Client: The target is a SUF system Fe-S cluster assembly regulator from Gammaproteobacteria.

Target sequence: MLKISKLLDYGLLVVVTIAQNDSNPYSAAKIAEFTGLNIPTVRKLLNQLSLANIVTSKRGIEGGYTLVSDSRDITVLDIVKCVEKDVNLTECCDLQKKCSLGNCMVSGYWKVLNSQLLSLLSKTSIYDIVNNKDKS

Starting nanobody, numbered sequentially: EVQLVESGGGLVQTGDSLRLSCAASGSTIYINPMAWFRQAPGKQRELVARVTYLGVIDYADFAKVRFTISRDTAKQTVYLQMSSLRPEDTAVYYCAVDTPRGDYWGQGTQVTVSS

This is the structural model for those sequences.
Amino acid sequence: MLKISKLLDYGLLVVVTIAQNDSNPYSAAKIAEFTGLNIPTVRKLLNQLSLANIVTSKRGIEGGYTLVSDSRDITVLDIVKCVEKDVNLTECCDLQKKCSLGNCMVSGYWKVLNSQLLSLLSKTSIYDIVNNKDKS
Amino acid sequence: EVQLVESGGGLVQTGDSLRLSCAASGSTIYINPMAWFRQAPGKQRELVARVTYLGVIDYADFAKVRFTISRDTAKQTVYLQMSSLRPEDTAVYYCAVDTPRGDYWGQGTQVTVSS
Repeated sequence: MLKISKLLDYGLLVVVTIAQNDSNPYSAAKIAEFTGLNIPTVRKLLNQLSLANIVTSKRGIEGGYTLVSDSRDITVLDIVKCVEKDVNLTECCDLQKKCSLGNCMVSGYWKVLNSQLLSLLSKTSIYDIVNNKDKS
Repeated sequence: EVQLVESGGGLVQTGDSLRLSCAASGSTIYINPMAWFRQAPGKQRELVARVTYLGVIDYADFAKVRFTISRDTAKQTVYLQMSSLRPEDTAVYYCAVDTPRGDYWGQGTQVTVSS
């Protein structure tokens, strides 16, 4: 079964919080207060998101975080890749690693499912989450 | 267009318990903090309790012992269980959703505690 880490959940929560505020950016401390996350966790996630060019900080008296791109252009897959480095269902789905079983008929099936998972994650934007009117 | 509908208010006697409910509808509110506030006649509106999406709770000092906030994310509902009610708890109780652009408020439900 696909295992989603707590850091992925928290990363999405942080990004969605930032995306809700387009005119008065929140500091790391305010993001922590709003989300209920502790400040060290928020700072770790903001650093990861900044290195991936998903968020940026402004300097000044009230420093805060904003999205680098329009929320329509940032996908759930972008966040997953930022936090988890990759999204693989099994070791056989990692193109950088050999399948440990040797006979890969089952491995081929997992690669197809993995590709379909990545496609689904790439179709949902941060904008969709913030402005979601459907019942997904 | 967040809509908040409070219920459960009414007239009770000192020592009674009362459970307030707030049903919320609208986009994205399930990830935002929700809170109860109250306003007694002639006083400023004050926080009673607040709960984040992750379940972190903040109580006002007067509420810590006697009141419990809880949240059912699946029903998009927040509750305030009030116990050992006193006349000084008489107020209009408001449900709120905290957003970066400002709070959304319900219309409030009256709680009256008689001696």

Consultant: All structures and binding outcomes here are computed predictions, not measurements.

Client: The first candidate is L54V. In the binder's CDR2, L54 rests against target Y10, L13 and L37.

Consultant: Predicted affinity is essentially unchanged, so the starting design remains the parent. Valine keeps target Y10 and L37 and trades L13 for G36, suggesting that leucine's full length is unnecessary.

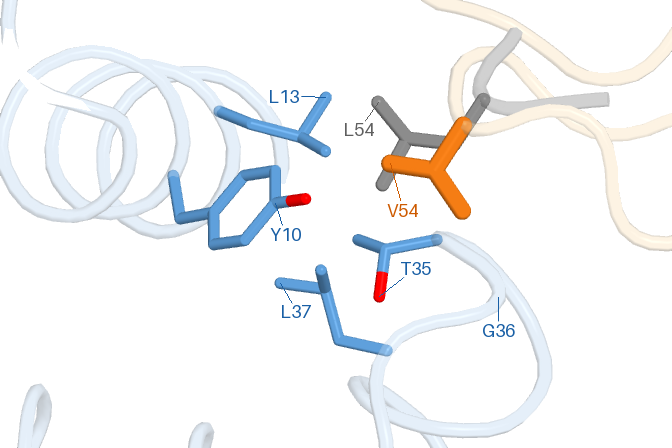
L54V, with the old side chain gray, the new one orange, and target Y10, L13, G36 and L37 blue. Dashes in these pictures mark polar contacts in a single prediction; the text goes by what most predictions agree on, which may be fewer bonds.

Client: What about L54K, at that same patch?

Consultant: The predicted effect is strongly negative. No reliable binding pose emerges, possibly because burying a charge among hydrophobic residues is costly.

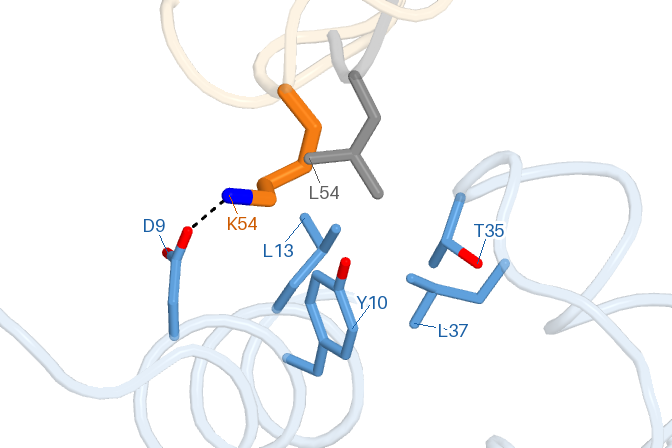
L54K beside target Y10, L13 and L37.

Client: R101N replaces a CDR3 arginine that forms a salt bridge with target D22.

Consultant: It is expected to enhance affinity, and this becomes the parent. Asparagine hydrogen-bonds to target D22 and to the backbone of Q20 and D22. A short amide apparently fits this edge better than a long, charged chain.

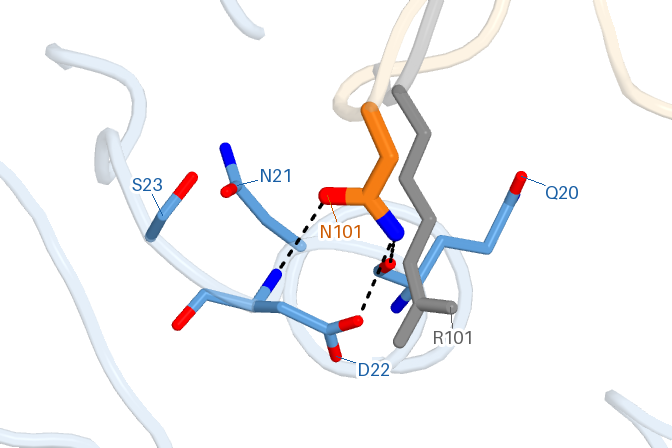
R101N beside target Q20 and D22.

Client: Next, L54P with P100L. L54 meets the target's Y10 patch, while P100 in CDR3 sits against target Q20, N21, Y26 and F34.

Consultant: Expected affinity falls sharply, and the binder cannot be placed with confidence. Moving prolines in or out could reshape either loop, but neither mutation is isolated.

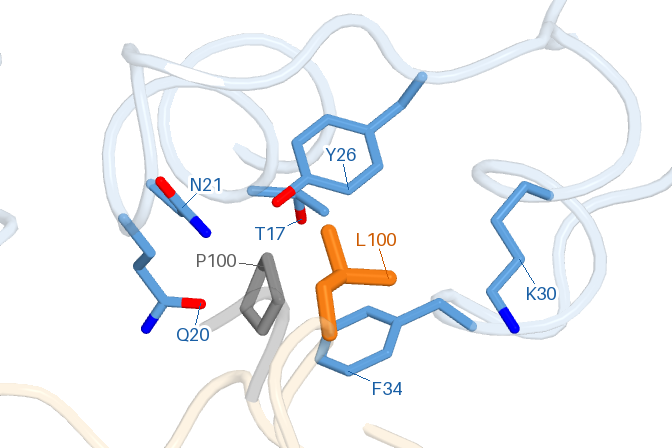
P100L among target Q20, N21, Y26 and F34.

Client: And P33R with N101L? P33 in CDR1 touches target F34, and N101 bonds to target Q20 and D22.

Consultant: Together they have a large negative predicted effect, leaving no dependable pose. Leucine's side chain cannot hydrogen-bond, and arginine may crowd target F34; either could be responsible.

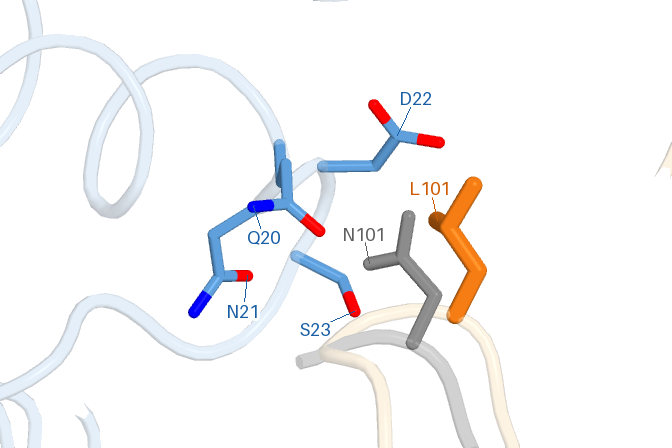
N101L laid onto the parent's pose, near target Q20 and D22.

Client: Another candidate combines T28S, Y53D, V56I and N101M. In that order, the old residues contact target V130, L13, G36 and the Q20/D22 pair.

Consultant: The set is expected to reduce affinity greatly. Its placement is uncertain, though a charge beside target L13 and the loss of the binder's amide are plausible causes.

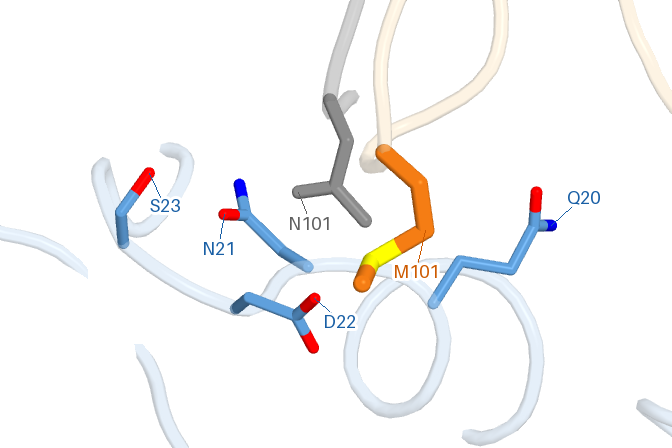
N101M superimposed on the parent's pose, near target Q20 and D22.

Client: What does P100A do alone, where proline lies against target Q20, N21, Y26 and F34?

Consultant: Its predicted effect is negative. Alanine gains backbone hydrogen bonds to target N24 and Y26 but loses Q20 and F34, and binder N101 loses its bonds to the target backbone. Proline probably both fills this site and positions its neighbour.

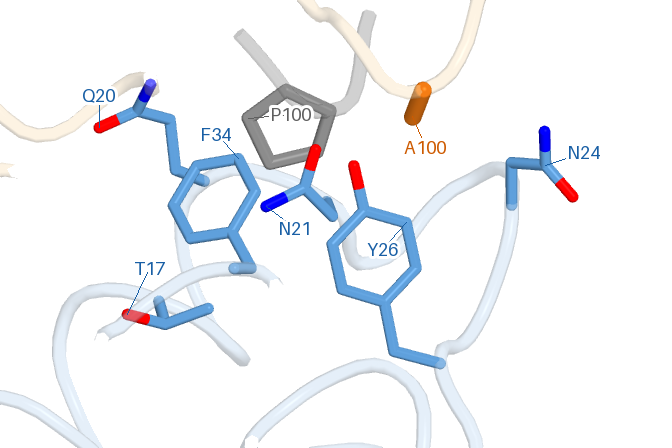
P100A with target Q20, N24, Y26 and F34.

Client: How about Y53P with D98E? Y53 touches target L13, and D98 in CDR3 touches target F34.

Consultant: The predicted effect is positive, and both carry forward. Those contacts persist, P53 adds target T35, and binder T52 and L54 now hydrogen-bond to the T35 backbone. Proline may settle CDR2 against the target, although the glutamate could also contribute.

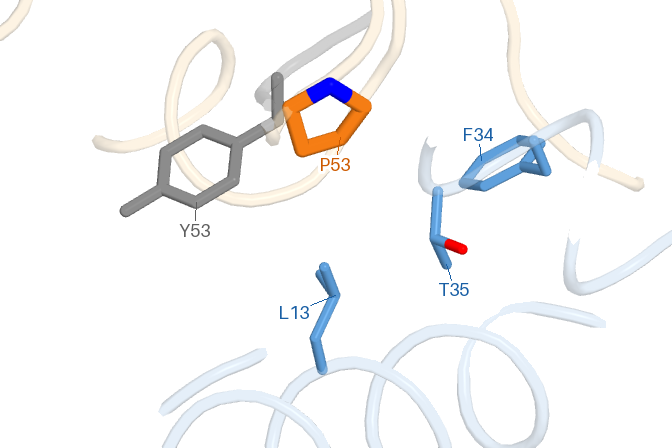
Y53P beside target L13, F34 and T35.

Client: Then E98M, replacing the glutamate against target F34?

Consultant: That is expected to reduce affinity. Methionine only grazes the ring, so a more hydrophobic side chain does not necessarily pack better.

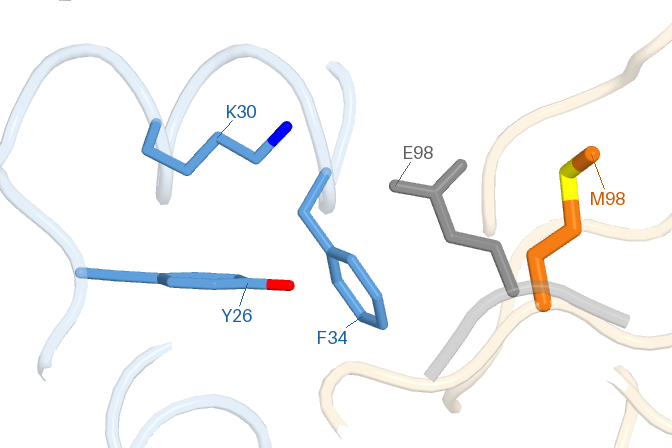
E98M near target Y26, K30 and F34.

Client: Now L54A. This parent's L54 contacts target Y10, L13, T35 and L37, and shares a backbone hydrogen bond with T35.

Consultant: The predicted effect is neutral, and the parent stays. Alanine keeps that bond and touches target G36 and L37, suggesting that the backbone matters more here than bulk.

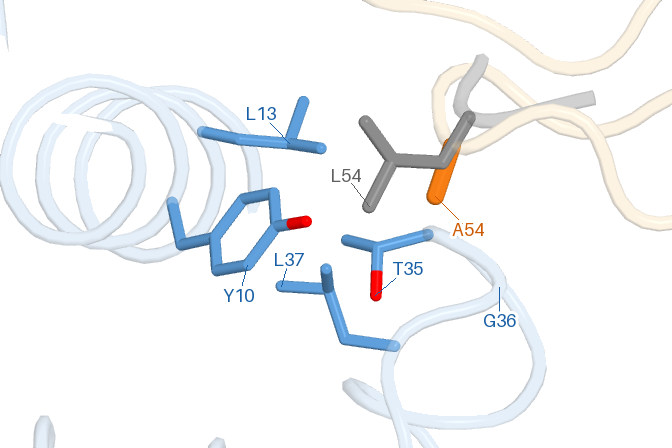
L54A beside target T35, G36 and L37.

Client: And L54F, putting a ring into the same site?

Consultant: Here the predicted effect is negative. Phenylalanine keeps the backbone bond and touches target Y10, G36 and L37, so the contacts offer no clear explanation. The ring may fit awkwardly.

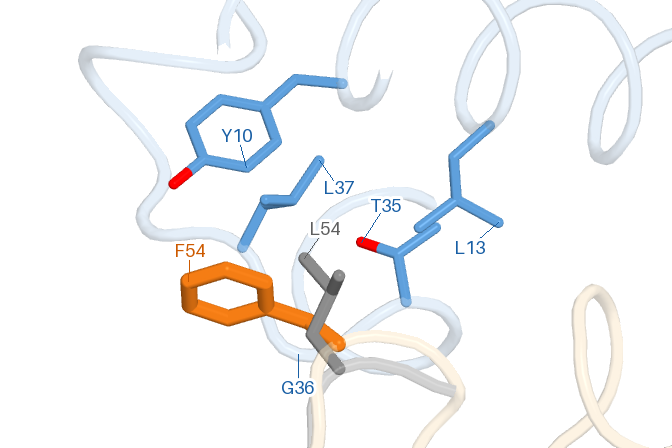
L54F beside target Y10, T35 and L37.

Client: Consider P53Y, L54A, I57T and N101R. P53 and L54 lie against target L13 and T35, I57 has no stable contact, and N101 bonds to target Q20 and D22.

Consultant: A large reduction in affinity is expected. Tyrosine loses target T35, alanine keeps its backbone bond, T57 stays unengaged, and arginine trades the hydrogen bonds for a salt bridge to target D22. The two reversions are the likeliest causes, since L54A alone is neutral.

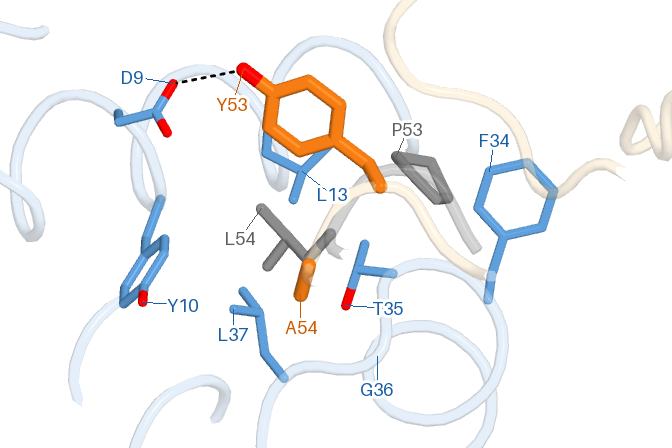
L54A and P53Y with target L13, T35 and G36.

Client: R50S changes a CDR2 arginine that only brushes target E33 and F34.

Consultant: The predicted effect is strongly negative, with no convincing pose. Such light contacts don't explain it; arginine may complement the charge of target E33 or support the binder's loops.

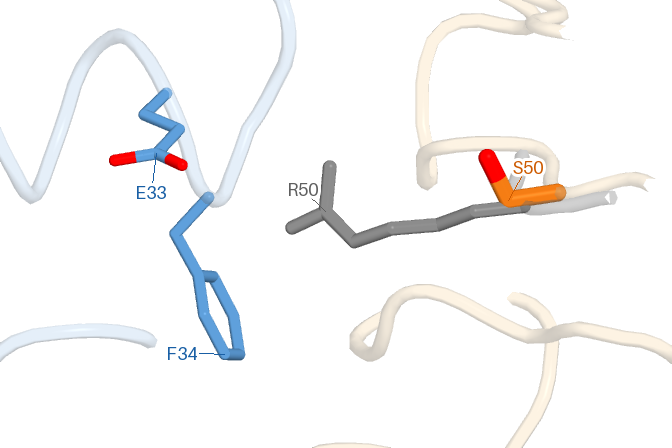
R50S near target E33 and F34.

Client: What about I31W, L54A, V56T and T99S? I31 in CDR1 touches target V16, L54 the target's Y10 patch, and V56 target G36. T99 skims target Q20, Y26 and F34.

Consultant: This candidate is expected to enhance affinity and becomes the parent. Tryptophan spreads across target L12, L13, V16, I129 and K133, and T56 hydrogen-bonds to the target's G36 backbone. A54 keeps its backbone bond, S99 stays peripheral, and the binder's first three residues engage target D134 and S136. Filling the hydrophobic patch probably helps, but no mutation can take sole credit.

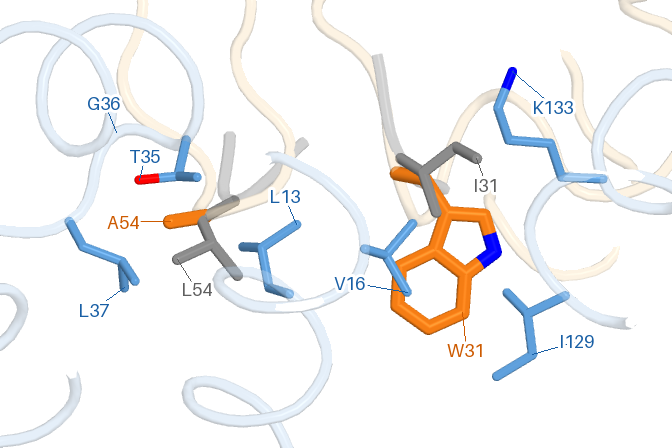
I31W and L54A with target L13, V16, T35, L37 and I129.

Client: Next come T28I, W31I, N32L and P33I, all in CDR1. T28 bonds to the target's K133 backbone, W31 covers that hydrophobic patch, N32 bonds to target Q20, and P33 meets target F34.

Consultant: Predicted affinity drops steeply, and no trustworthy pose remains. Losing the large ring and two polar side chains may remove too much of this loop's grip.

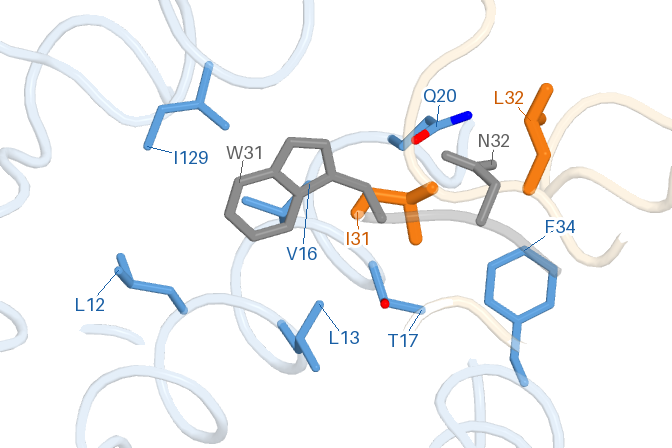
W31I and N32L near target L13, V16, Q20 and F34.

Client: And N32V alone, replacing the amide bonded to target Q20?

Consultant: It is expected to reduce affinity greatly. Valine touches target F34 instead, and the binder's N-terminus loses target D134 and S136. The Q20 bond likely helps align the binder.

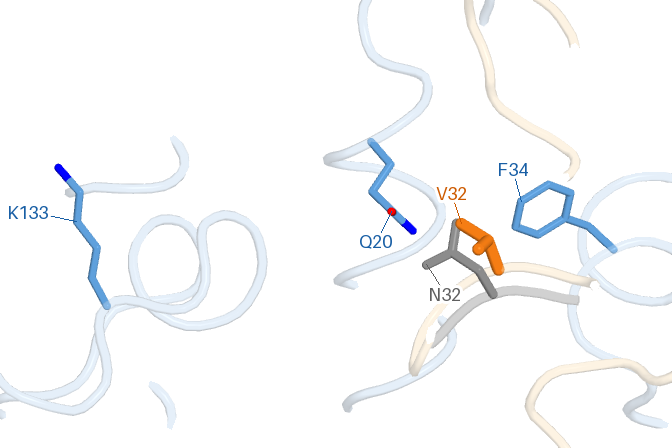
N32V with target Q20, F34 and K133.

Client: How do G26Q, W31L, T56S and N101K fare? G26 and T56 bond to the target backbone at K135 and G36, W31 covers the target's V16 patch, and N101 bonds to target Q20 and D22.

Consultant: Their predicted effect is negative. Leucine reaches only target V16 and I129, the other three lose their hydrogen bonds, and the binder's N-terminal contacts disappear. The cost may well be shared.

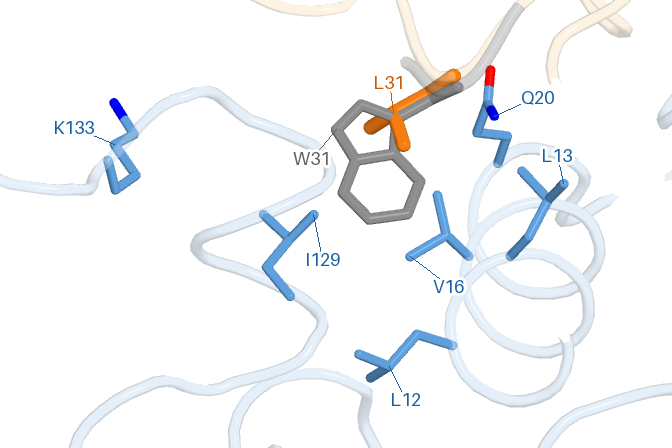
W31L among target L12, L13, V16 and I129.

Client: And N32L, P33I, T52R and A54D? N32 bonds to target Q20, P33 touches target F34, and T52 and A54 bond to the target's T35 backbone.

Consultant: These are expected to reduce affinity. I33 keeps target F34, D54 keeps its backbone bond, and R52 bonds to the target's E33 backbone instead. The bond to target Q20 and the binder's N-terminal contacts vanish, as with N32V, making N32L a plausible contributor.

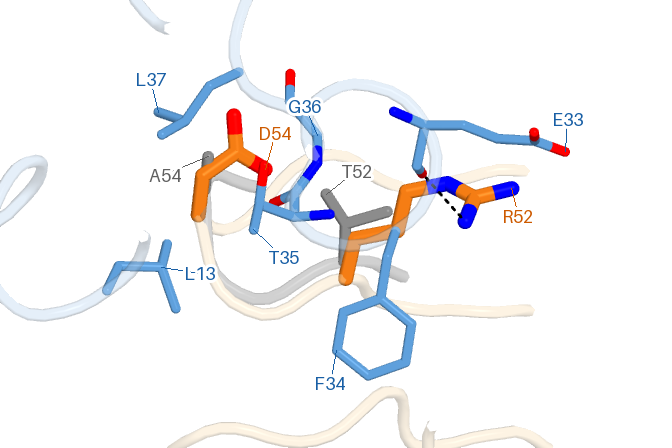
A54D and T52R beside target E33, T35, G36 and L37.

Client: Which design is best overall?

Consultant: The one carrying I31W, Y53P, L54A, V56T, D98E, T99S and R101N. Its interface is confidently modelled, and its predicted binding is far better than the starting nanobody's.

Final sequence: EVQLVESGGGLVQTGDSLRLSCAASGSTIYWNPMAWFRQAPGKQRELVARVTPAGTIDYADFAKVRFTISRDTAKQTVYLQMSSLRPEDTAVYYCAVESPNGDYWGQGTQVTVSS

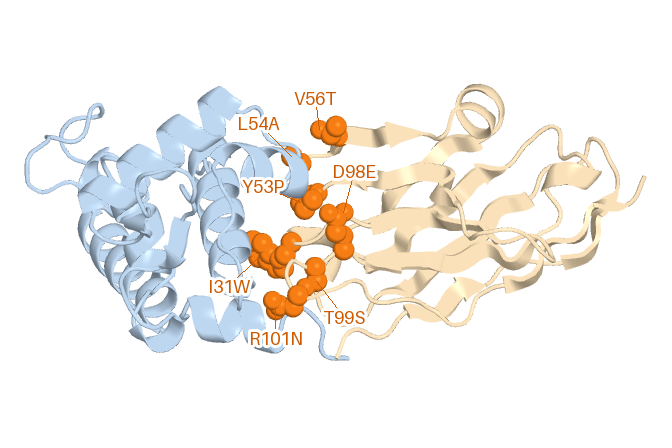
The final complex, with the target pale blue, the binder pale orange and side chains that differ from the start as orange spheres.

Client: So what does this target want from a binder?

Consultant: The predictions favor a large aromatic at binder position 31, over target L12, L13, V16 and I129, though that evidence comes from combined mutations. Single mutations support short amides at 32 and 101 for target Q20 and D22, proline at 100 against target Y26 and F34, and arginine at 50, which forms a salt bridge with target E33 in the final model.

Along target T35 to L37, they favor a compact CDR2 that hydrogen-bonds to backbone: threonines at 52 and 56, proline at 53, and a small or medium aliphatic residue at 54. They disfavor lysine or phenylalanine at 54, methionine in place of glutamate at 98, and trading either amide for a hydrophobic side chain.